The target is the bacterial crossover junction endodeoxyribonuclease RuvC.

Target sequence: MRILGIDPGLATIGIGIVARDGAGKQRAEDWLTITTPAGLPLPERLQEIQRDLDEFLHANPVDLAVVERLFFAVNEQSALDVAQARGVLVCALARRGIPVIEPTPLQMKLAITGDGKADKRQVQTMIVRLLGLQEIPRPDDAADALALALYGALIHGSPLIAAAQPPAAPPRPTRARRTTRAARASR

Starting binder sequence: MSEEEKTLEQAERKFEENKDVLDEIGAESGRPITLDEFEIMYMAYVNGAYKSFEDMLDAIREALR

The predicted pose of the binder on its target:
């Protein structure tokens, strides 16, 4: 099973792949970043992100993607930039039928370190330990992406770790819709 | 050696010391408890998530029930 972690950003996007074998052991398989030049207009930066991610996914099939959940209480310009890039990333995953899970920072830290208040150093130590690495990957965005991929591997592959998680936040309310048969696929 | 690395070494020793109890819990749940899983739970214990080591073991039993 191959799990993709994505650390969203406009200038830099972290990418990490964790493989889980038939014995239930996880390891880091690959990590890198996607970057966009600050001198490009936003639409062109988003287009580059989509192109690079599509090329990566074509070359690297995955079974699950893990993308960090955004906080709605944050309304800084950096949060808006991340949200726009994240929309492009999630759309590319959806187009390929890749399931996406969206942990909060608390859920990710708790699953990896046992401490929802873990600092970056504590998370990095556990990434190195649990993925059989000799040193923390660079740059930090790639390490953060591996942490997300590791979260997916632990939650999917460990009933103990999954049961220790806090309950998922409820979905935002929407109007109830008729639950009839799905429309016939004609396109 | 960092404090986290020292704690992980303690976790390995505790895993071995309690192997019989952990194997019994794993047998009851139909899935073995791995060292990786135990290390995560032990870090939680050291960081104050459980009042005692026995409370941590009880939480493992409960999570796998």
């Amino acid at each position: 099973m191959r799990i993709l972690g994505i650390d969203p950003g406009l200038a830099t996007i972290g990418i990490g792949i964790v493989a889980r074998d038939g014995a239930g052991k996880q390891r880091a398989e690959d990590w890198l970043t996607i970057t966009t030049p600050a001198g490009l207009p936003l639409p062109e930066r988003l287009q580059e992100i989509q192109r690079d991610l599509d090329e990566f996914l074509h070359a690297n099939p995955v079974d699950l993607a893990v993308v960090e959940r955004l906080f709605f209480a944050v309304n800084e310009q950096s949060a808006l930039d991340v949200a726009q890039a994240r929309g492009v990333l999630v759309c590319a995953l959806a187009r390929r039928g890749i399931p996406v899970i969206e942990p909060t920072p608390l859920q990710m830290k708790l699953a990896i370190t046992g401490d929802g208040k873990a600092d970056k150093r504590q998370v990095q130590t556990m990434i190195v330990r649990l993925l059989g690495l000799q040193e923390i990957p660079r740059p930090d965005d790639a390490a953060d992406a591996l942490a997300l991929a590791l979260y997916g591997a632990l939650i999917h592959g460990s009933p103990l770790i999954a049961a220790a998680q806090p309950p998922a936040a409820p979905p935002r309310p929407t109007r109830a819709r008729r639950t009839t048969r799905a429309a016939r696929a004609s396109r | 050696m960092s404090e986290e690395e020292k704690t992980l070494e303690q976790a390995e020793r505790k895993f071995e010391e309690n192997k019989d109890v952990l194997d019994e819990i794993g047998a009851e749940s139909g899935r073995p408890i791995t060292l990786d899983e135990f290390e995560i739970m032990y870090m939680a214990y050291v960081n104050g998530a459980y009042k005692s080591f026995e409370d941590m073991l009880d939480a493992i039993r409960e999570a796998l029930r």

All structures and binding outcomes here are computed predictions, not laboratory measurements.

What happens when the binder's Ile60, in helix 3, is changed to Val? Predicted binding is essentially unchanged. Valine is one carbon smaller but still rests against target Leu160, which apparently suffices. The starting sequence remains the working design.

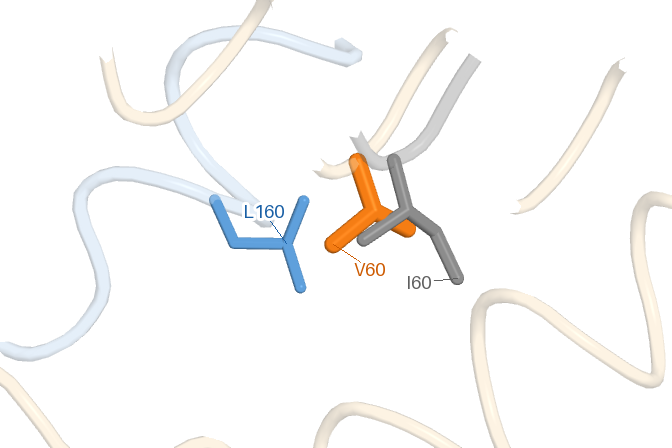
Ile60 to Val beside target Leu160, with the old side chain gray, the new one orange and the target blue. Here and below, any dashes link polar atoms that lie close in one sampled model; some don't hold up in repeat predictions, and the text doesn't count them.

How does the binder fare with Glu4 to Asp, Ile40 to Leu, Asn47 to Asp and Leu64 to Ile together? Predicted binding is greatly reduced, and the edits are dropped. Beforehand, Glu4 meets target Gln122 and Thr125, Ile40 sits among target Ile112, Leu130, Leu154 and Ile161, Asn47 touches target Asp115, and Leu64 covers target Pro159 and Leu160. The variant cannot be placed reliably on the target, and no single edit can be blamed.

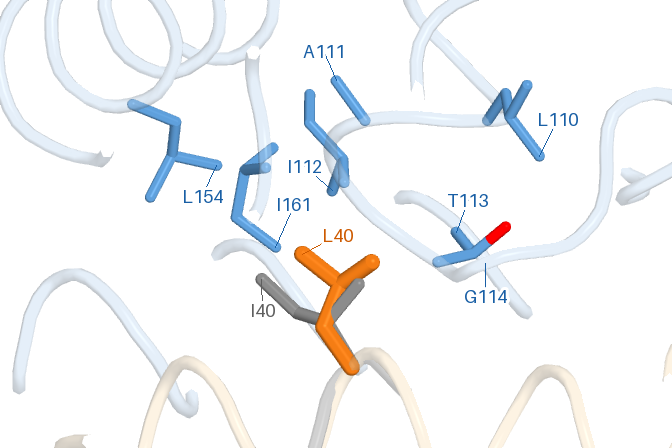
Ile40 to Leu, overlaid on the earlier design's pose, near target Ile112, Leu154 and Ile161.

What follows from Asp36 to Asn and Glu37 to Asn in helix 2, with Ile60 to Trp and Leu64 to Ile in helix 3? The modelled interface deteriorates sharply, so the working design stands. In it, Asp36 forms a salt bridge with target Lys25 and a hydrogen bond to target Gln26, Glu37 hydrogen-bonds to target Ser158, and both helix 3 residues touch target Leu160. Removing two carboxylates or adding a bulky ring could be costly, but the variant's placement is too uncertain to tell.

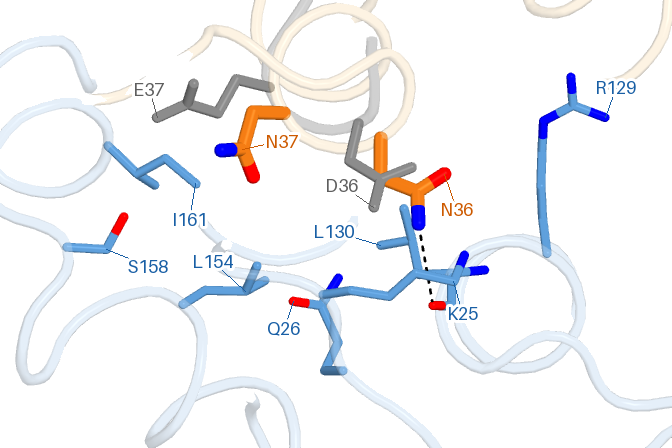
Asp36 to Asn and Glu37 to Asn, near target Lys25, Gln26 and Ser158.

What does Ala44 to Met in helix 2 do? Predicted binding is improved, and Met44 joins the working design. Alanine reaches only target Gly114, whereas methionine also reaches target Leu110 and Ala164, so its long, flexible, nonpolar side chain probably fills vacant space. Elsewhere, binder Arg31 gains a hydrogen bond to the backbone of target Gly157, while binder Glu4 and Met43 lose touch with target Thr125 and Met126, respectively.

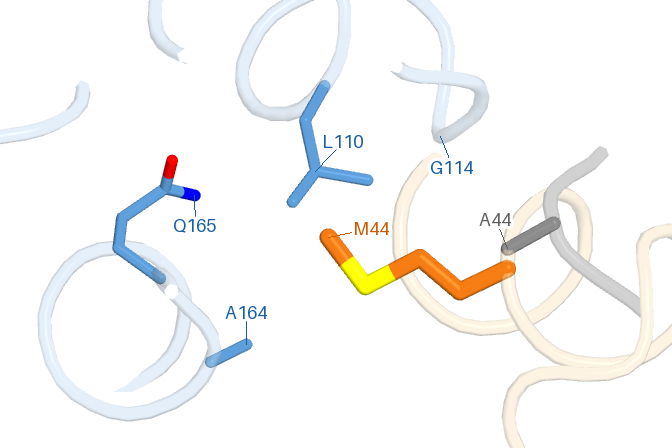
Ala44 to Met among target Leu110, Gly114 and Ala164.

Does Met41 to Leu, in the same helix, make a difference? This step leaves predicted binding about the same, and Met41 stays. Leucine keeps target Leu160 and Ile161 but gives up target Ala164, while binder Ile33 settles against target Leu160. Either nonpolar side chain seems adequate.

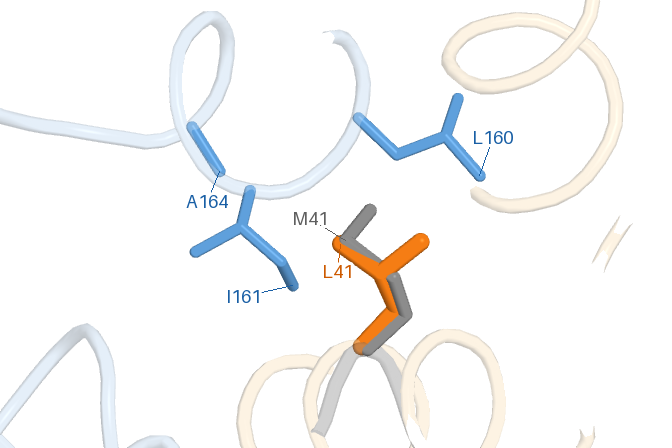
Met41 to Leu beside target Leu160, Ile161 and Ala164.

What about Glu37 to Thr on its own? Predicted binding is strongly reduced, so Glu37 is retained. Threonine still hydrogen-bonds to target Ser158 and touches target Leu160 and Ile161, but no longer packs against that serine. The bond from binder Arg31 to target Gly157 also disappears. A hydrogen bond to the serine is evidently not enough, and glutamate's reach or charge may matter too.

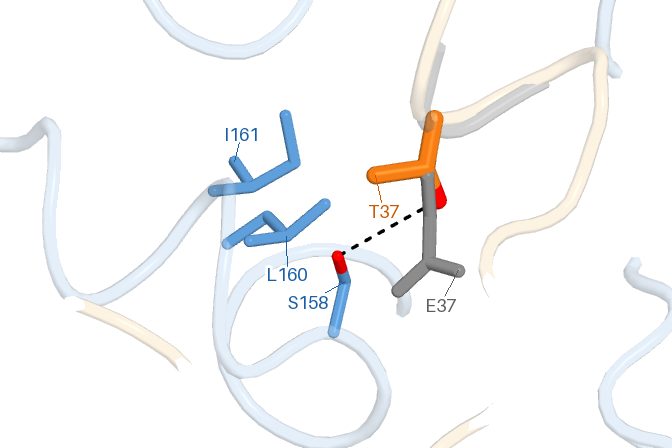
Glu37 to Thr with target Ser158, Leu160 and Ile161.

How does helix 3 respond to Leu64 to Met? The modelled interface fares much as before, and the edit is not adopted. Leucine lies against target Leu160, which methionine only grazes. Binder Arg31 again loses its bond to target Gly157, suggesting that this loss alone does not explain the previous step.

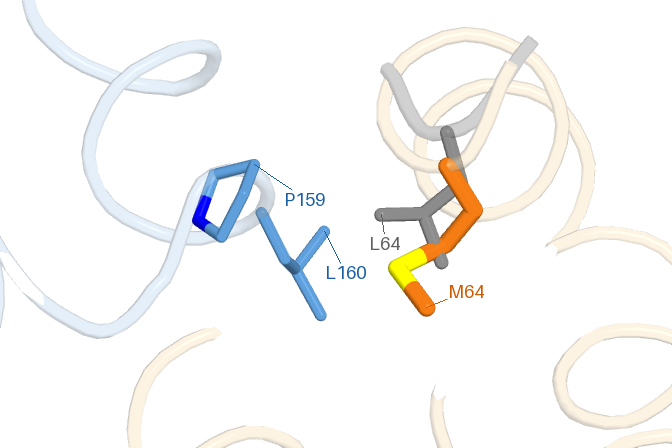
Leu64 to Met near target Pro159 and Leu160.

What comes of Glu4 to Phe in helix 1? The modelled interface improves, and Phe4 is carried forward. Glutamate touches only target Gln122, while the ring lies across target Thr113, Gln122, Thr125 and Met126. Although partly polar, this patch offers threonine methyl groups and a methionine, which plausibly suit a broad nonpolar face better than a charge.

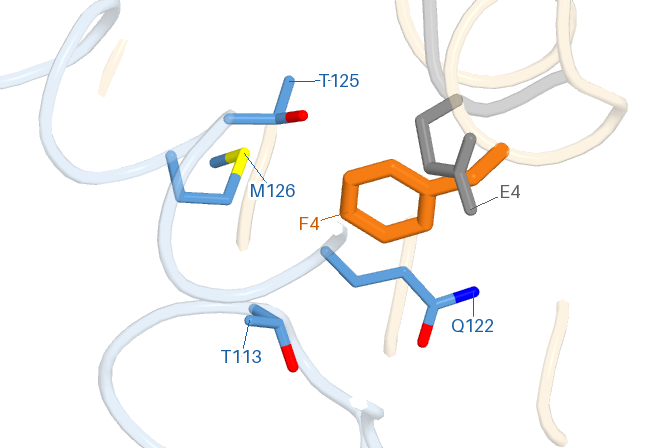
Glu4 to Phe against target Thr113, Gln122, Thr125 and Met126.

What is the effect of Glu39 to Gln in helix 2? Predicted binding holds roughly steady, and the working design keeps Glu39. Its salt bridge with target Arg129 gives way to a faint contact from the neutral amide, while binder Leu64 picks up target Pro159. The bridge seems to contribute little, perhaps because water competes for both charges.

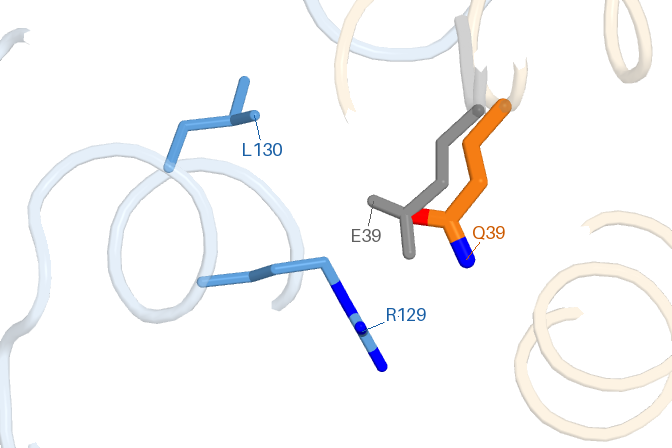
Glu39 to Gln beside target Arg129 and Leu130.

Where does a step combining Phe4 to Leu, Glu12 to Arg, Glu39 to Phe and Met43 to Tyr lead? Predicted binding is much reduced, and none of these edits is kept. Leu4 misses target Thr113. Binder positions 12 and 39 both lose salt bridges with target Arg129, and Arg12 puts a positive charge beside it. New interactions, including a Tyr43 hydrogen bond to target Gln122 and a bridge from binder Asp36 to target Arg129, do not compensate. Repulsion and poorer packing are plausible causes, but they cannot be separated here.

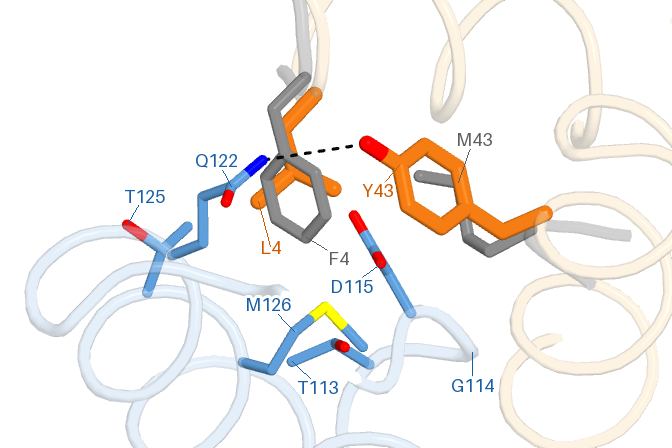
Phe4 to Leu and Met43 to Tyr, near target Thr113, Asp115, Gln122 and Met126.

Does Ile33 to Val, in the loop before helix 2, matter? Predicted binding is practically unchanged, and Ile33 remains. Both side chains merely brush target Leu160, so removing a carbon presumably leaves little to lose.

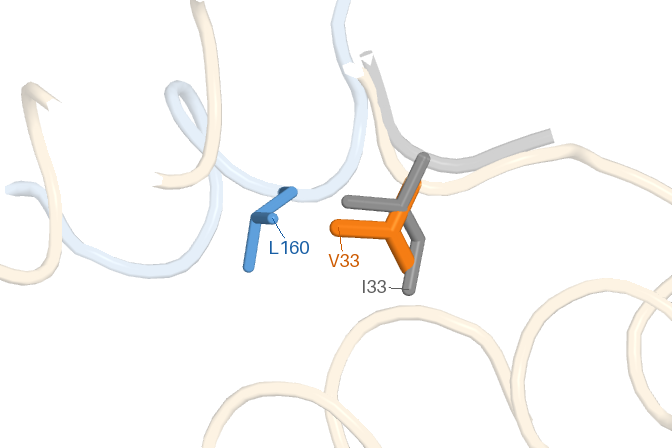
Ile33 to Val beside target Leu160.

What results from Leu22 to Val, Arg31 to Tyr, Met43 to Val and Asn47 to Lys? Predicted binding is improved, and all four enter the working design. In the binder's loop, Arg31 sits near the like charge of target Arg20, whereas Tyr31 rests on target Pro159. Val43 fits against target Thr113 and Gly114, which methionine only skims. Lys47 trades a hydrogen bond to the backbone of target Gly114 for a salt bridge with target Asp115. Binder position 22 makes no lasting contact either way. Better charge matching and closer packing may both help, though no edit is isolated.

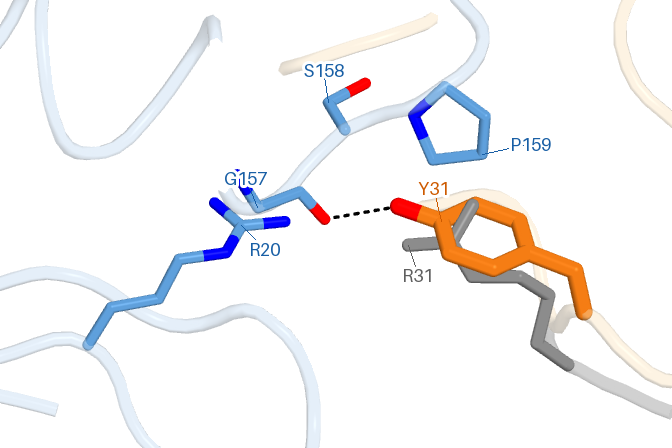
Arg31 to Tyr near target Arg20, Gly157 and Pro159.

What if the edit is Glu39 to Trp? The modelled interface neither improves nor deteriorates appreciably, so Glu39 stays. Tryptophan gives up the salt bridge and instead spreads over target Met126, Arg129 and Leu130. Together with the glutamine result, this suggests a tolerant position, where more contact need not bring a gain.

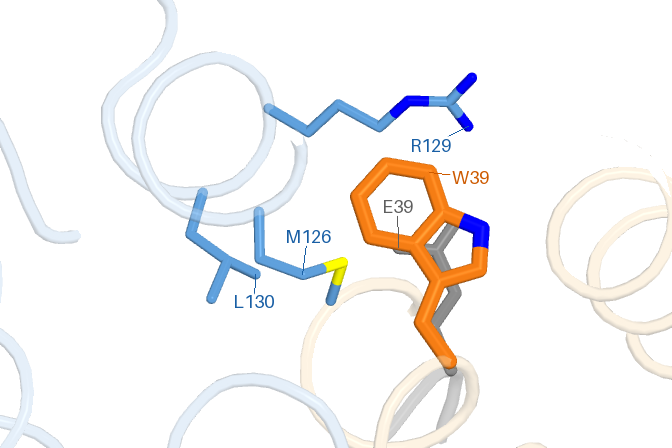
Glu39 to Trp with target Met126, Arg129 and Leu130.

How do Leu8 to Ala, Glu12 to His, Ile33 to Val and Ile40 to Leu act together? The modelled interface deteriorates severely, and the edits are discarded. Ala8 loses leucine's hold on target Met126 and Arg129, and His12 loses a marginal contact with that arginine. Val33 still meets target Leu160. Leu40 keeps target Ile161 but shifts from target Ile112 toward Ala111, Thr113 and Gly114. Binder positions 8 and 40 are the likeliest causes, although neither is tested alone.

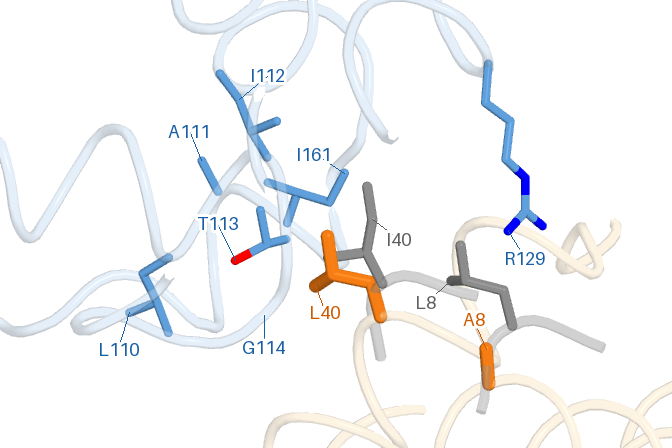
Ile40 to Leu and Leu8 to Ala, with target Ile112, Thr113, Arg129 and Ile161.

What happens with Glu37 to Asp, Glu39 to Asp, Met41 to Val and Ile60 to Tyr? Predicted binding is reduced, leaving the working design as it is. Asp37 pairs with target Arg20 instead of engaging target Ser158 and Leu160, while Asp39 preserves the bridge to target Arg129. Val41, Tyr60 and binder Ala59 touch target Leu160, but binder Ile33 and Leu64 let go of it. The shorter side chain at 37 may be responsible, consistent with the threonine result, though the rearranged packing could also contribute.

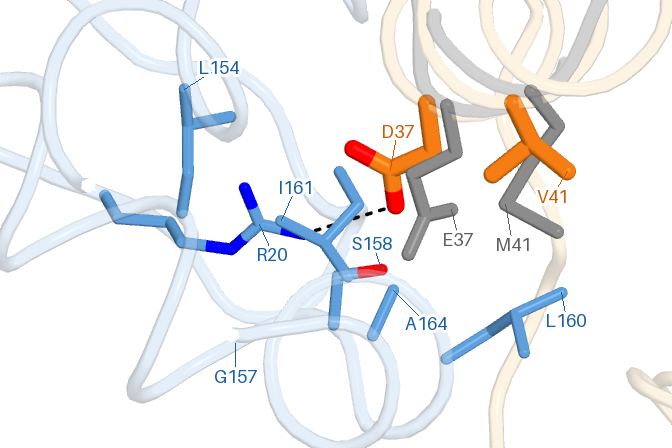
Glu37 to Asp and Met41 to Val, near target Arg20, Ser158 and Leu160.

The best design overall carries Glu4 to Phe, Leu22 to Val, Arg31 to Tyr, Met43 to Val, Ala44 to Met and Asn47 to Lys. Its predicted binding is greatly improved over the start, and its interface is modelled with confidence.

Final binder sequence: MSEFEKTLEQAERKFEENKDVVDEIGAESGYPITLDEFEIMYVMYVKGAYKSFEDMLDAIREALR

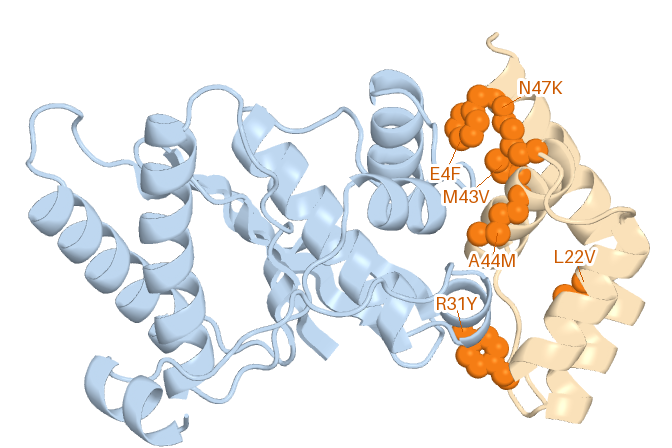
The whole final complex, with the target pale blue, the binder pale orange and side chains that differ from the start as orange spheres.

Against RuvC, the predictions favor sizeable nonpolar side chains at two binder positions, each supported by a single edit: an aromatic ring at 4, over target Thr113, Gln122, Thr125 and Met126, and methionine at 44, reaching target Leu110 and Ala164. They also favor glutamate at 37, against target Ser158. Evidence from grouped edits, which is less certain, supports binder Leu8 on target Met126 and Arg129, Ile40 on target Ile112 and Ile161, Tyr31 on target Pro159, Val43 on target Thr113 and Gly114, and Lys47 opposite target Asp115.

Binder positions 33, 41, 60 and 64, around target Leu160, each accept a modest nonpolar swap, and position 39 can do without its salt bridge. The predictions argue against shortening the side chain at 37 and, more tentatively, against trimming position 8, putting leucine at 40, or placing positive charge beside target Arg20 or Arg129.